# Fitting a two-helix minibinder to an SRPBCC protein

The target, an SRPBCC family protein from Dermacoccaceae: MCCKLLGWSVAPSVEHPPSRRASAVNSFSARNVSEETVPYDVDALWEVLTDAKTLQKLTPLVHRITPDGDRWLWEMTSVPVLNQKFKPVFTALMDFDPKKGISYSHDPARSDELVAVDGIYTLTPVDGGTHLSIDIDITARMPFPKIMGPAVRTAMTVVMTQMGNGFARNLDKHLR

The starting binder, 63 residues long: ESKEEKREFVEEFLELTEEFIEEIKRRLKENPDGDDEAEILKALIKALEDKKKKIKLKFALNQ

A model of the two together, with the target as the first chain:
Amino acid sequence: MCCKLLGWSVAPSVEHPPSRRASAVNSFSARNVSEETVPYDVDALWEVLTDAKTLQKLTPLVHRITPDGDRWLWEMTSVPVLNQKFKPVFTALMDFDPKKGISYSHDPARSDELVAVDGIYTLTPVDGGTHLSIDIDITARMPFPKIMGPAVRTAMTVVMTQMGNGFARNLDKHLR
Amino acid sequence: ESKEEKREFVEEFLELTEEFIEEIKRRLKENPDGDDEAEILKALIKALEDKKKKIKLKFALNQ
Repeated sequence: MCCKLLGWSVAPSVEHPPSRRASAVNSFSARNVSEETVPYDVDALWEVLTDAKTLQKLTPLVHRITPDGDRWLWEMTSVPVLNQKFKPVFTALMDFDPKKGISYSHDPARSDELVAVDGIYTLTPVDGGTHLSIDIDITARMPFPKIMGPAVRTAMTVVMTQMGNGFARNLDKHLR
Repeated sequence: ESKEEKREFVEEFLELTEEFIEEIKRRLKENPDGDDEAEILKALIKALEDKKKKIKLKFALNQ
């Protein structure tokens, strides 16, 4: 783990050599809109969702979350890609509406980042738990040719869904 | 678009997507079992294999 993180968190000093399938960096977007009811009080959910250390611990593929007021730097664990300069980090401007919702907006001053996340979580107390409404848009610059768009967007959607599923499992263990 | 151009496009997509799948498989092989990352990698492989099948079928039906 440590070696893989060092490999991805340190930009290579050597340019990526051309290959038969080398690609320029292209932009790909995916949106995840979902709703579900979870068996936890809104107060317990809120405490988890607003604590960066807990989020970091419970969320798959997150290496570190560094808060600076409402500006949170998210550092992801990396997935191998052809472009060795890929750094999967994003800075989110967090807007907390206590126990009702959380908005994420990509910091426009950080257009250098290869990943941008914008989205809204809405929490509604219901009988037996909390109803979550989620609307998240992710844009990523990656060294895949445009022809791979359908595969790349499929992968982005799967990653978002599986991170949510893993978070739900980890949350259940955490709140027991 | 000509049938040959469409065929070449689909073949390139499938080849590049297979290379992507093989990289994910390699990373899964190096990952400790049972964690959330391993589950994500398995889901990626399945979804990308399914996407390849769908594109192959669409091309075959449009011949």

The site is mostly nonpolar. The binder's first helix lays Phe13 and Phe20 against a target patch that includes Ile147, Met148 and Ala155. Its second helix brings Ile40 to target Leu61, Leu44 to target Val158 and Val159, and Asp36 into a salt bridge with target Arg169.

All structures and outcomes here are computed, so real binding may differ. Each candidate makes several replacements in the binder and is compared with the working design, the best so far.

## 1. What follows from Glu15 to Asp, Phe20 to Glu, Glu23 to Val and Ala47 to Glu?

Prediction: The candidate ranks far lower. Phe20 lies against target Phe144, Met148 and Ala155, whereas Glu20 hydrogen-bonds to target Asn83, which Val23 also touches. The binder shifts and loses its salt bridge. A charge probably suits the oily patch poorly.

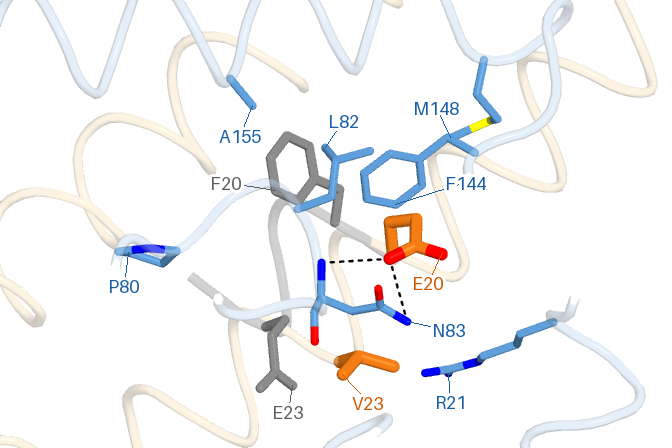
Phe20 to Glu and Glu23 to Val near target Asn83, Phe144 and Met148, with old side chains gray, new ones orange and target residues blue. Dashes in these pictures mark polar contacts in a single prediction; the text follows the consensus of the predictions, so the two can differ.

## 2. How do Phe13 to Val, Glu30 to Asp and Ala43 to Lys fare?

Prediction: They rank far lower, with no reliable placement on the target. The Phe13 ring spans target Ile147, Met148, Pro150 and Ala151, a surface valine is probably too small to cover. Lys43 could also contribute, putting a long, charged chain where alanine meets target Gln162.

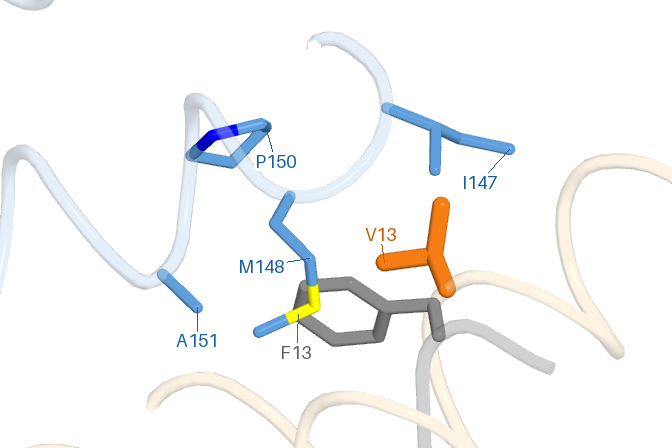
Phe13 to Val beside target Ile147, Met148, Pro150 and Ala151.

## 3. What about Leu16 to Met, Glu19 to Ala, Asp36 to Gln and Ala43 to Thr?

Prediction: Affinity is expected to fall sharply. Met16 adds a contact with target Pro145, but Phe13 loses target Met148. Neutral Gln36 gives up the bonds to target Arg169 and Asn170, and Thr43 touches target Val158 instead of Gln162. No single cause can be picked out.

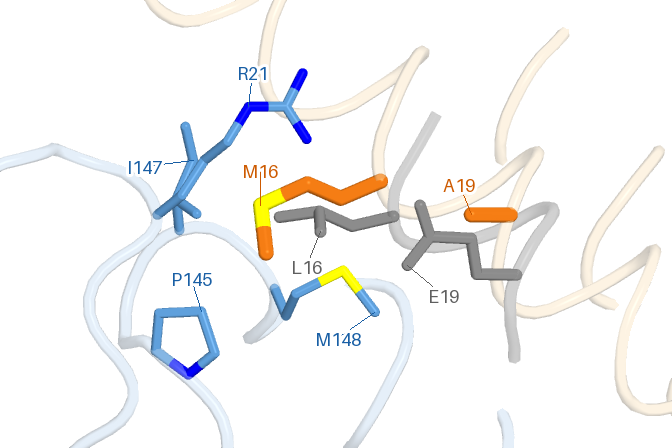
Leu16 to Met and Glu19 to Ala near target Pro145 and Met148.

## 4. Where do Phe13 to Gln, Arg27 to Lys, Ala47 to Asp and Leu48 to Ile lead?

Prediction: The ranking drops a long way, and the binding position becomes uncertain. Gln13 offers a polar amide to the nonpolar surface around target Pro150, a plausible mismatch. The residues facing target Pro80, Val158 and Ala151 change too, so the blame may be shared.

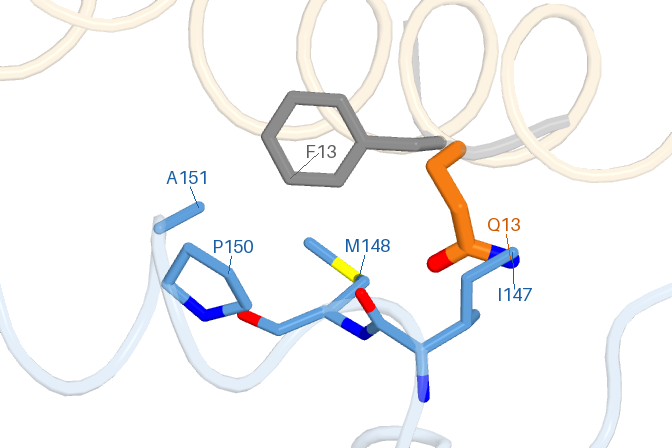
Phe13 to Gln, overlaid on the earlier pose, beside target Ile147, Met148 and Pro150.

## 5. What comes of Glu15 to Val, Glu39 to Arg and Ala47 to Val?

Prediction: This candidate ranks far lower. Arg39 brings a positive charge close to target Arg169, which likely repels it. Val47 presses on target Val158, where alanine only grazes the surface and space may be tight.

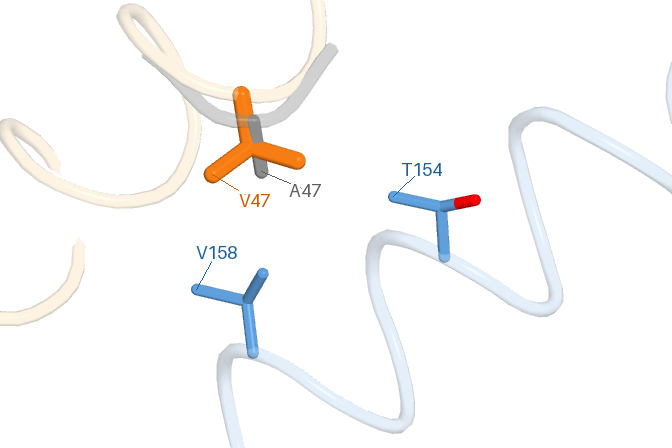
Ala47 to Val beside target Thr154 and Val158.

## 6. How do Glu1 to Met, Phe9 to Arg and Glu23 to Ser compare?

Prediction: They rank higher, and all three enter the working design. Arg9 keeps the contact Phe9 makes with target Ile147, presumably through its hydrocarbon stem. Positions 1 and 23 make no lasting target contact before or after, so the contacts leave the gain unexplained.

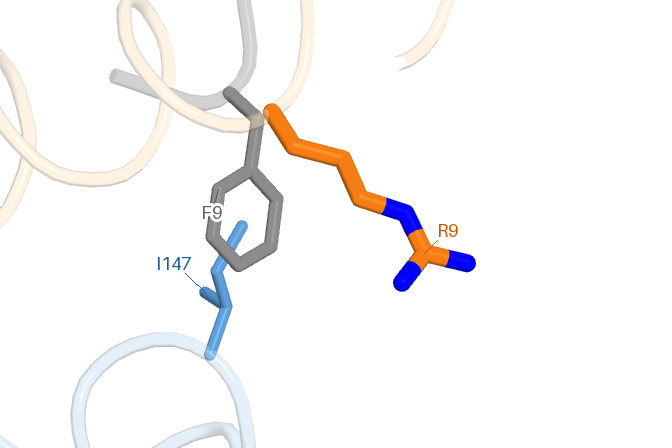
Phe9 to Arg beside target Ile147.

## 7. What happens with Arg9 to Leu, Phe20 to Leu, Arg27 to Ala and Leu41 to Phe?

Prediction: The ranking is about level, so the working design stands. Leu9 and Ala27 still touch target Ile147 and Pro80, respectively. Leu20 retains only target Phe144, while Ser23 gains a hydrogen bond to the backbone of target Leu82. Losses and gains may cancel.

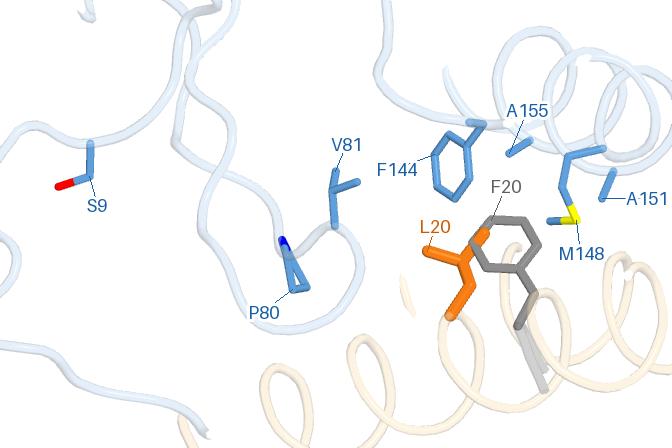
Phe20 to Leu near target Phe144, Met148 and Ala155.

## 8. What do Arg9 to Gln, Thr17 to Asn, Ile40 to Met and Leu44 to Phe do?

Prediction: They are expected to reduce affinity greatly. Met40 and Phe44 both extend to target Pro80, but Ala43 loses target Gln162, and Asn17 only brushes target Ala151, which threonine rests against. Extra bulk mid-interface may disturb the fit despite adding contacts.

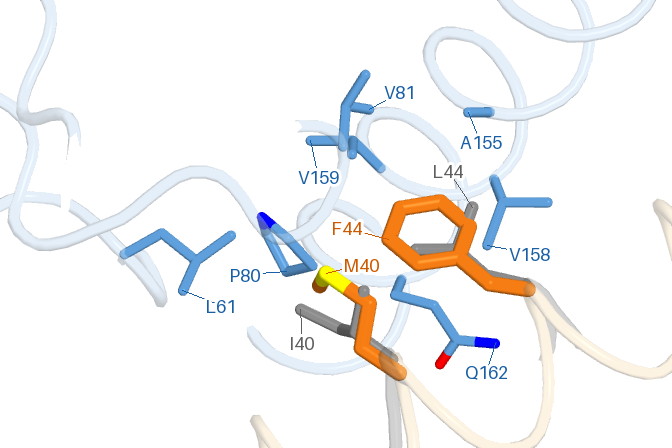
Leu44 to Phe and Ile40 to Met among target Leu61, Pro80 and Val159.

## 9. Where do Thr17 to Tyr, Ile24 to Trp, Leu44 to Ile and Leu48 to Ile land?

Prediction: Far lower, with no dependable bound structure. The two leucines cover the target helix from Ala151 to Val159. Isoleucine is equally oily but branches nearer the backbone, which may spoil that fit. The large new rings at 17 and 24 are also suspects.

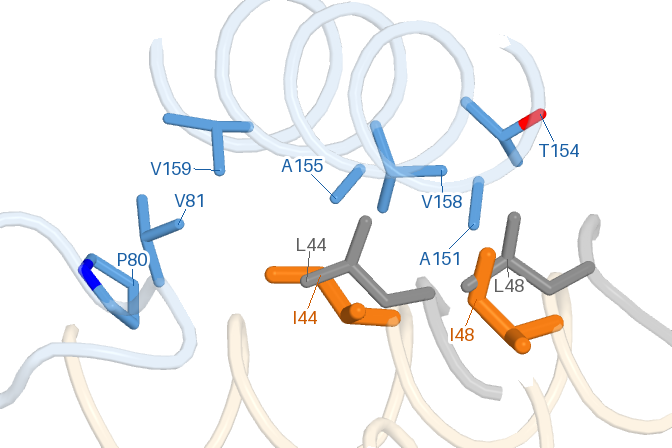
Leu44 to Ile and Leu48 to Ile facing target Ala151, Ala155 and Val158.

## 10. What is the effect of Leu16 to Gln, Leu41 to Trp and Leu48 to Phe?

Prediction: The candidate ranks far lower. Trp41 newly reaches target Leu61 and Val79, Gln16 adds target Pro145, and Phe48 adds target Ala155. Meanwhile Phe13 loses target Pro150, and Phe20 loses target Met148 and Ala155. The new side chains may be displacing these rings.

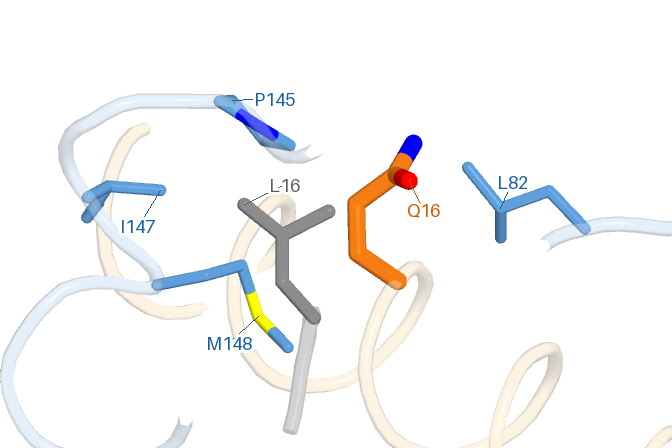
Leu16 to Gln near target Pro145, Ile147 and Met148.

## 11. How do Glu12 to Gln, Phe13 to Tyr, Arg27 to Leu and Ala47 to Val perform?

Prediction: A large loss of affinity is expected. Gln12 stays on target Ile147 and Leu27 adds target Val81, but Tyr13 loses target Pro150, perhaps because its hydroxyl fits poorly. Val47 again meets target Val158, as in candidate 5, so crowding is another possibility.

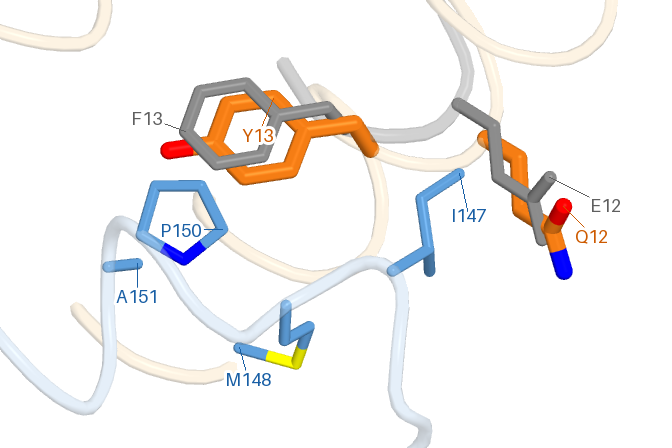
Phe13 to Tyr and Glu12 to Gln beside target Ile147 and Pro150.

## 12. What results from Leu16 to Ile, Glu19 to Gln, Phe20 to Ile and Glu37 to Leu?

Prediction: The ranking falls steeply. The binder sits differently, with Ile16 and Ile20 leaving target Met148 for the area around target Gln162, and Leu37 landing on target Pro150 and Ala151. Since leucine is tolerated at 20, side-chain shape may matter alongside hydrophobicity.

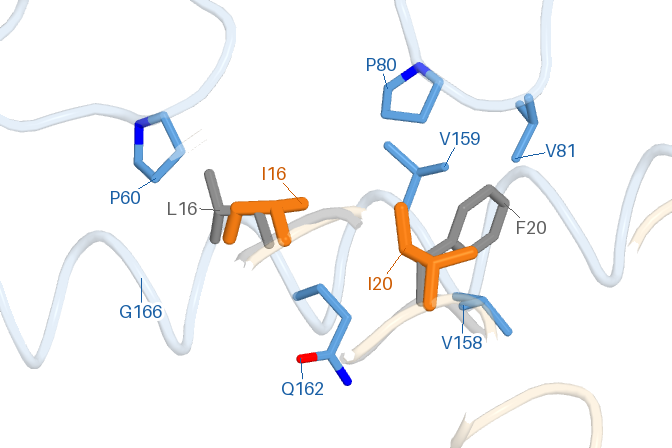
Phe20 to Ile and Leu16 to Ile, with the old binder overlaid on the new pose, near target Pro60, Pro80 and Gln162.

## 13. What about Asp36 to Gln, Glu37 to Leu and Ala43 to Ile?

Prediction: Expected affinity is essentially unchanged, and nothing is carried forward. Gln36 keeps target Pro60 but forfeits the salt bridge to target Arg169. Leu37 skims target Leu61, and Ile43 stays against target Gln162. The salt bridge appears dispensable in this combination.

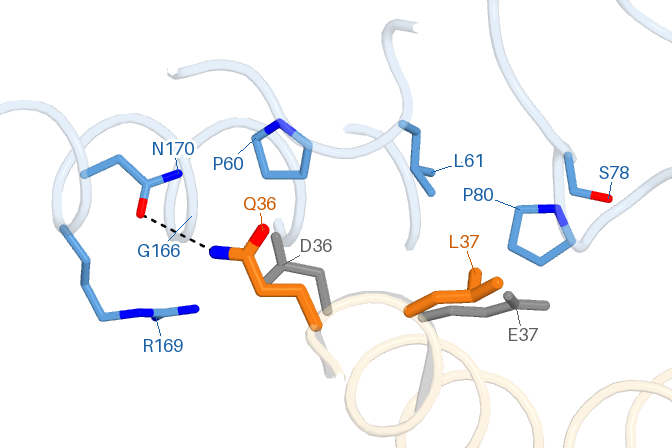
Asp36 to Gln and Glu37 to Leu near target Pro60, Leu61 and Arg169.

## 14. How do Phe20 to Pro, Ser23 to Asp and Leu44 to Phe turn out?

Prediction: They rank lower. The binder moves, bringing Pro20 and Asp23 to target Asn83, while Phe44 spreads onto target Pro80, Val81 and Leu82. The Phe20 contacts and the salt bridge disappear. Proline may also distort the first helix.

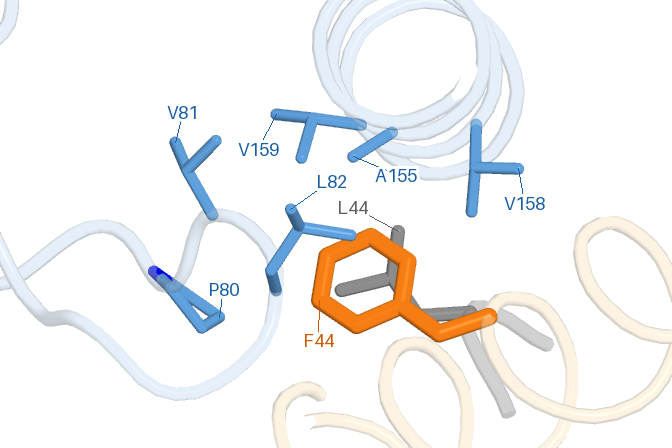
Leu44 to Phe among target Pro80, Val81, Leu82 and Val158.

## 15. What follows from Leu16 to Gly, Asn31 to Thr, Leu41 to Trp and Phe59 to Tyr?

Prediction: The set is expected to enhance affinity, and all four join the working design. Trp41 lies against target Leu61, Val79 and Pro80, where leucine has no stable contact. Gly16 only grazes target Met148, and Thr31 and Tyr59 stay clear of the target.

Unlike in candidate 10, tryptophan arrives with Phe13 and Phe20 keeping their contacts. Its broad ring plausibly helps, and glycine may leave useful room, but neither is tested alone.

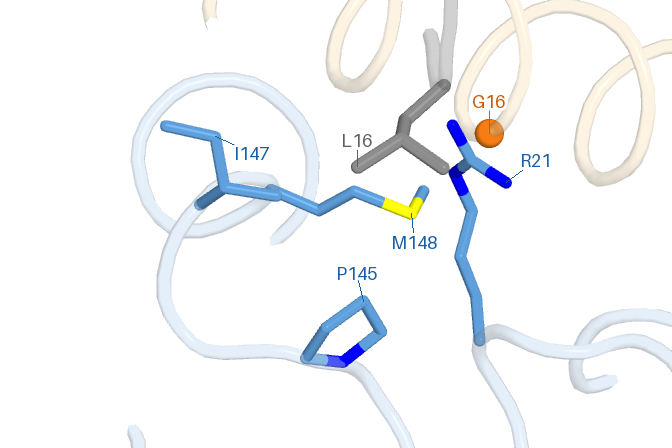
Leu16 to Gly near target Arg21, Pro145 and Met148.

## 16. Where do Ser23 to Trp, Ile24 to Leu and Leu44 to Ile leave the binder?

Prediction: It ranks lower. Trp23 and Leu24 settle on target Pro80 and Ile44 adds target Val159, but the binder shifts. Hydrogen bonds from Ser23 and Arg27 to the target backbone at Leu82 and Ser78 vanish, and Phe20 loses target Met148. The added nonpolar contact apparently does not compensate.

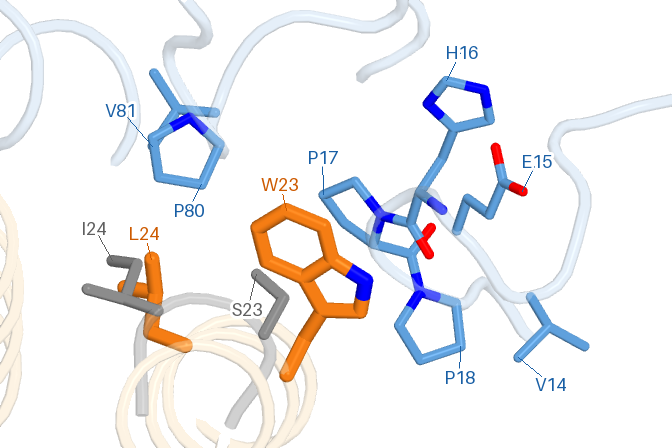
Ser23 to Trp and Ile24 to Leu near target Pro80 and Val81.

## The final design

Candidate 15 is the best overall, ranking above the start with a confidently predicted interface. It carries Glu1 to Met, Phe9 to Arg, Leu16 to Gly, Glu23 to Ser, Asn31 to Thr, Leu41 to Trp and Phe59 to Tyr.

Its sequence: MSKEEKRERVEEFLEGTEEFIESIKRRLKETPDGDDEAEIWKALIKALEDKKKKIKLKYALNQ

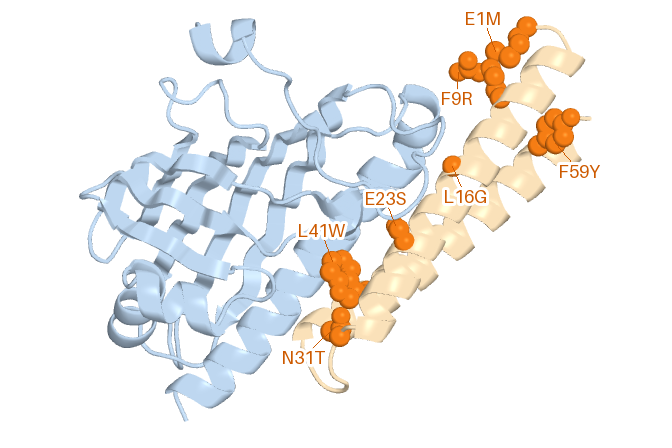
The final complex, with the target pale blue, the binder pale orange and side chains that differ from the start as orange spheres.

## What this target wants

Because replacements come in groups, preferences at single positions are inferences. On the first helix, the predictions favor Phe13 over target Ile147, Met148, Pro150 and Ala151, and a nonpolar residue at 20, with phenylalanine retained and leucine tolerated. Glycine at 16 accompanies a gain, while methionine, glutamine and isoleucine accompany losses.

On the second helix, they favor Ile40, Leu44 and Leu48 along the target's nonpolar face, with a small alanine at 47. Trp41 suits target Leu61, Val79 and Pro80 in a design that preserves the two phenylalanines' contacts.

Around this core, Ser23 and Arg27 hydrogen-bond to the target backbone and Asp36 pairs with target Arg169, although some candidates stay level without Arg27 or Asp36. The predictions argue against replacing Phe13, adding positive charge near target Arg169, enlarging Ala47, or reshaping Leu44 and Leu48, even when the replacement touches more of the target.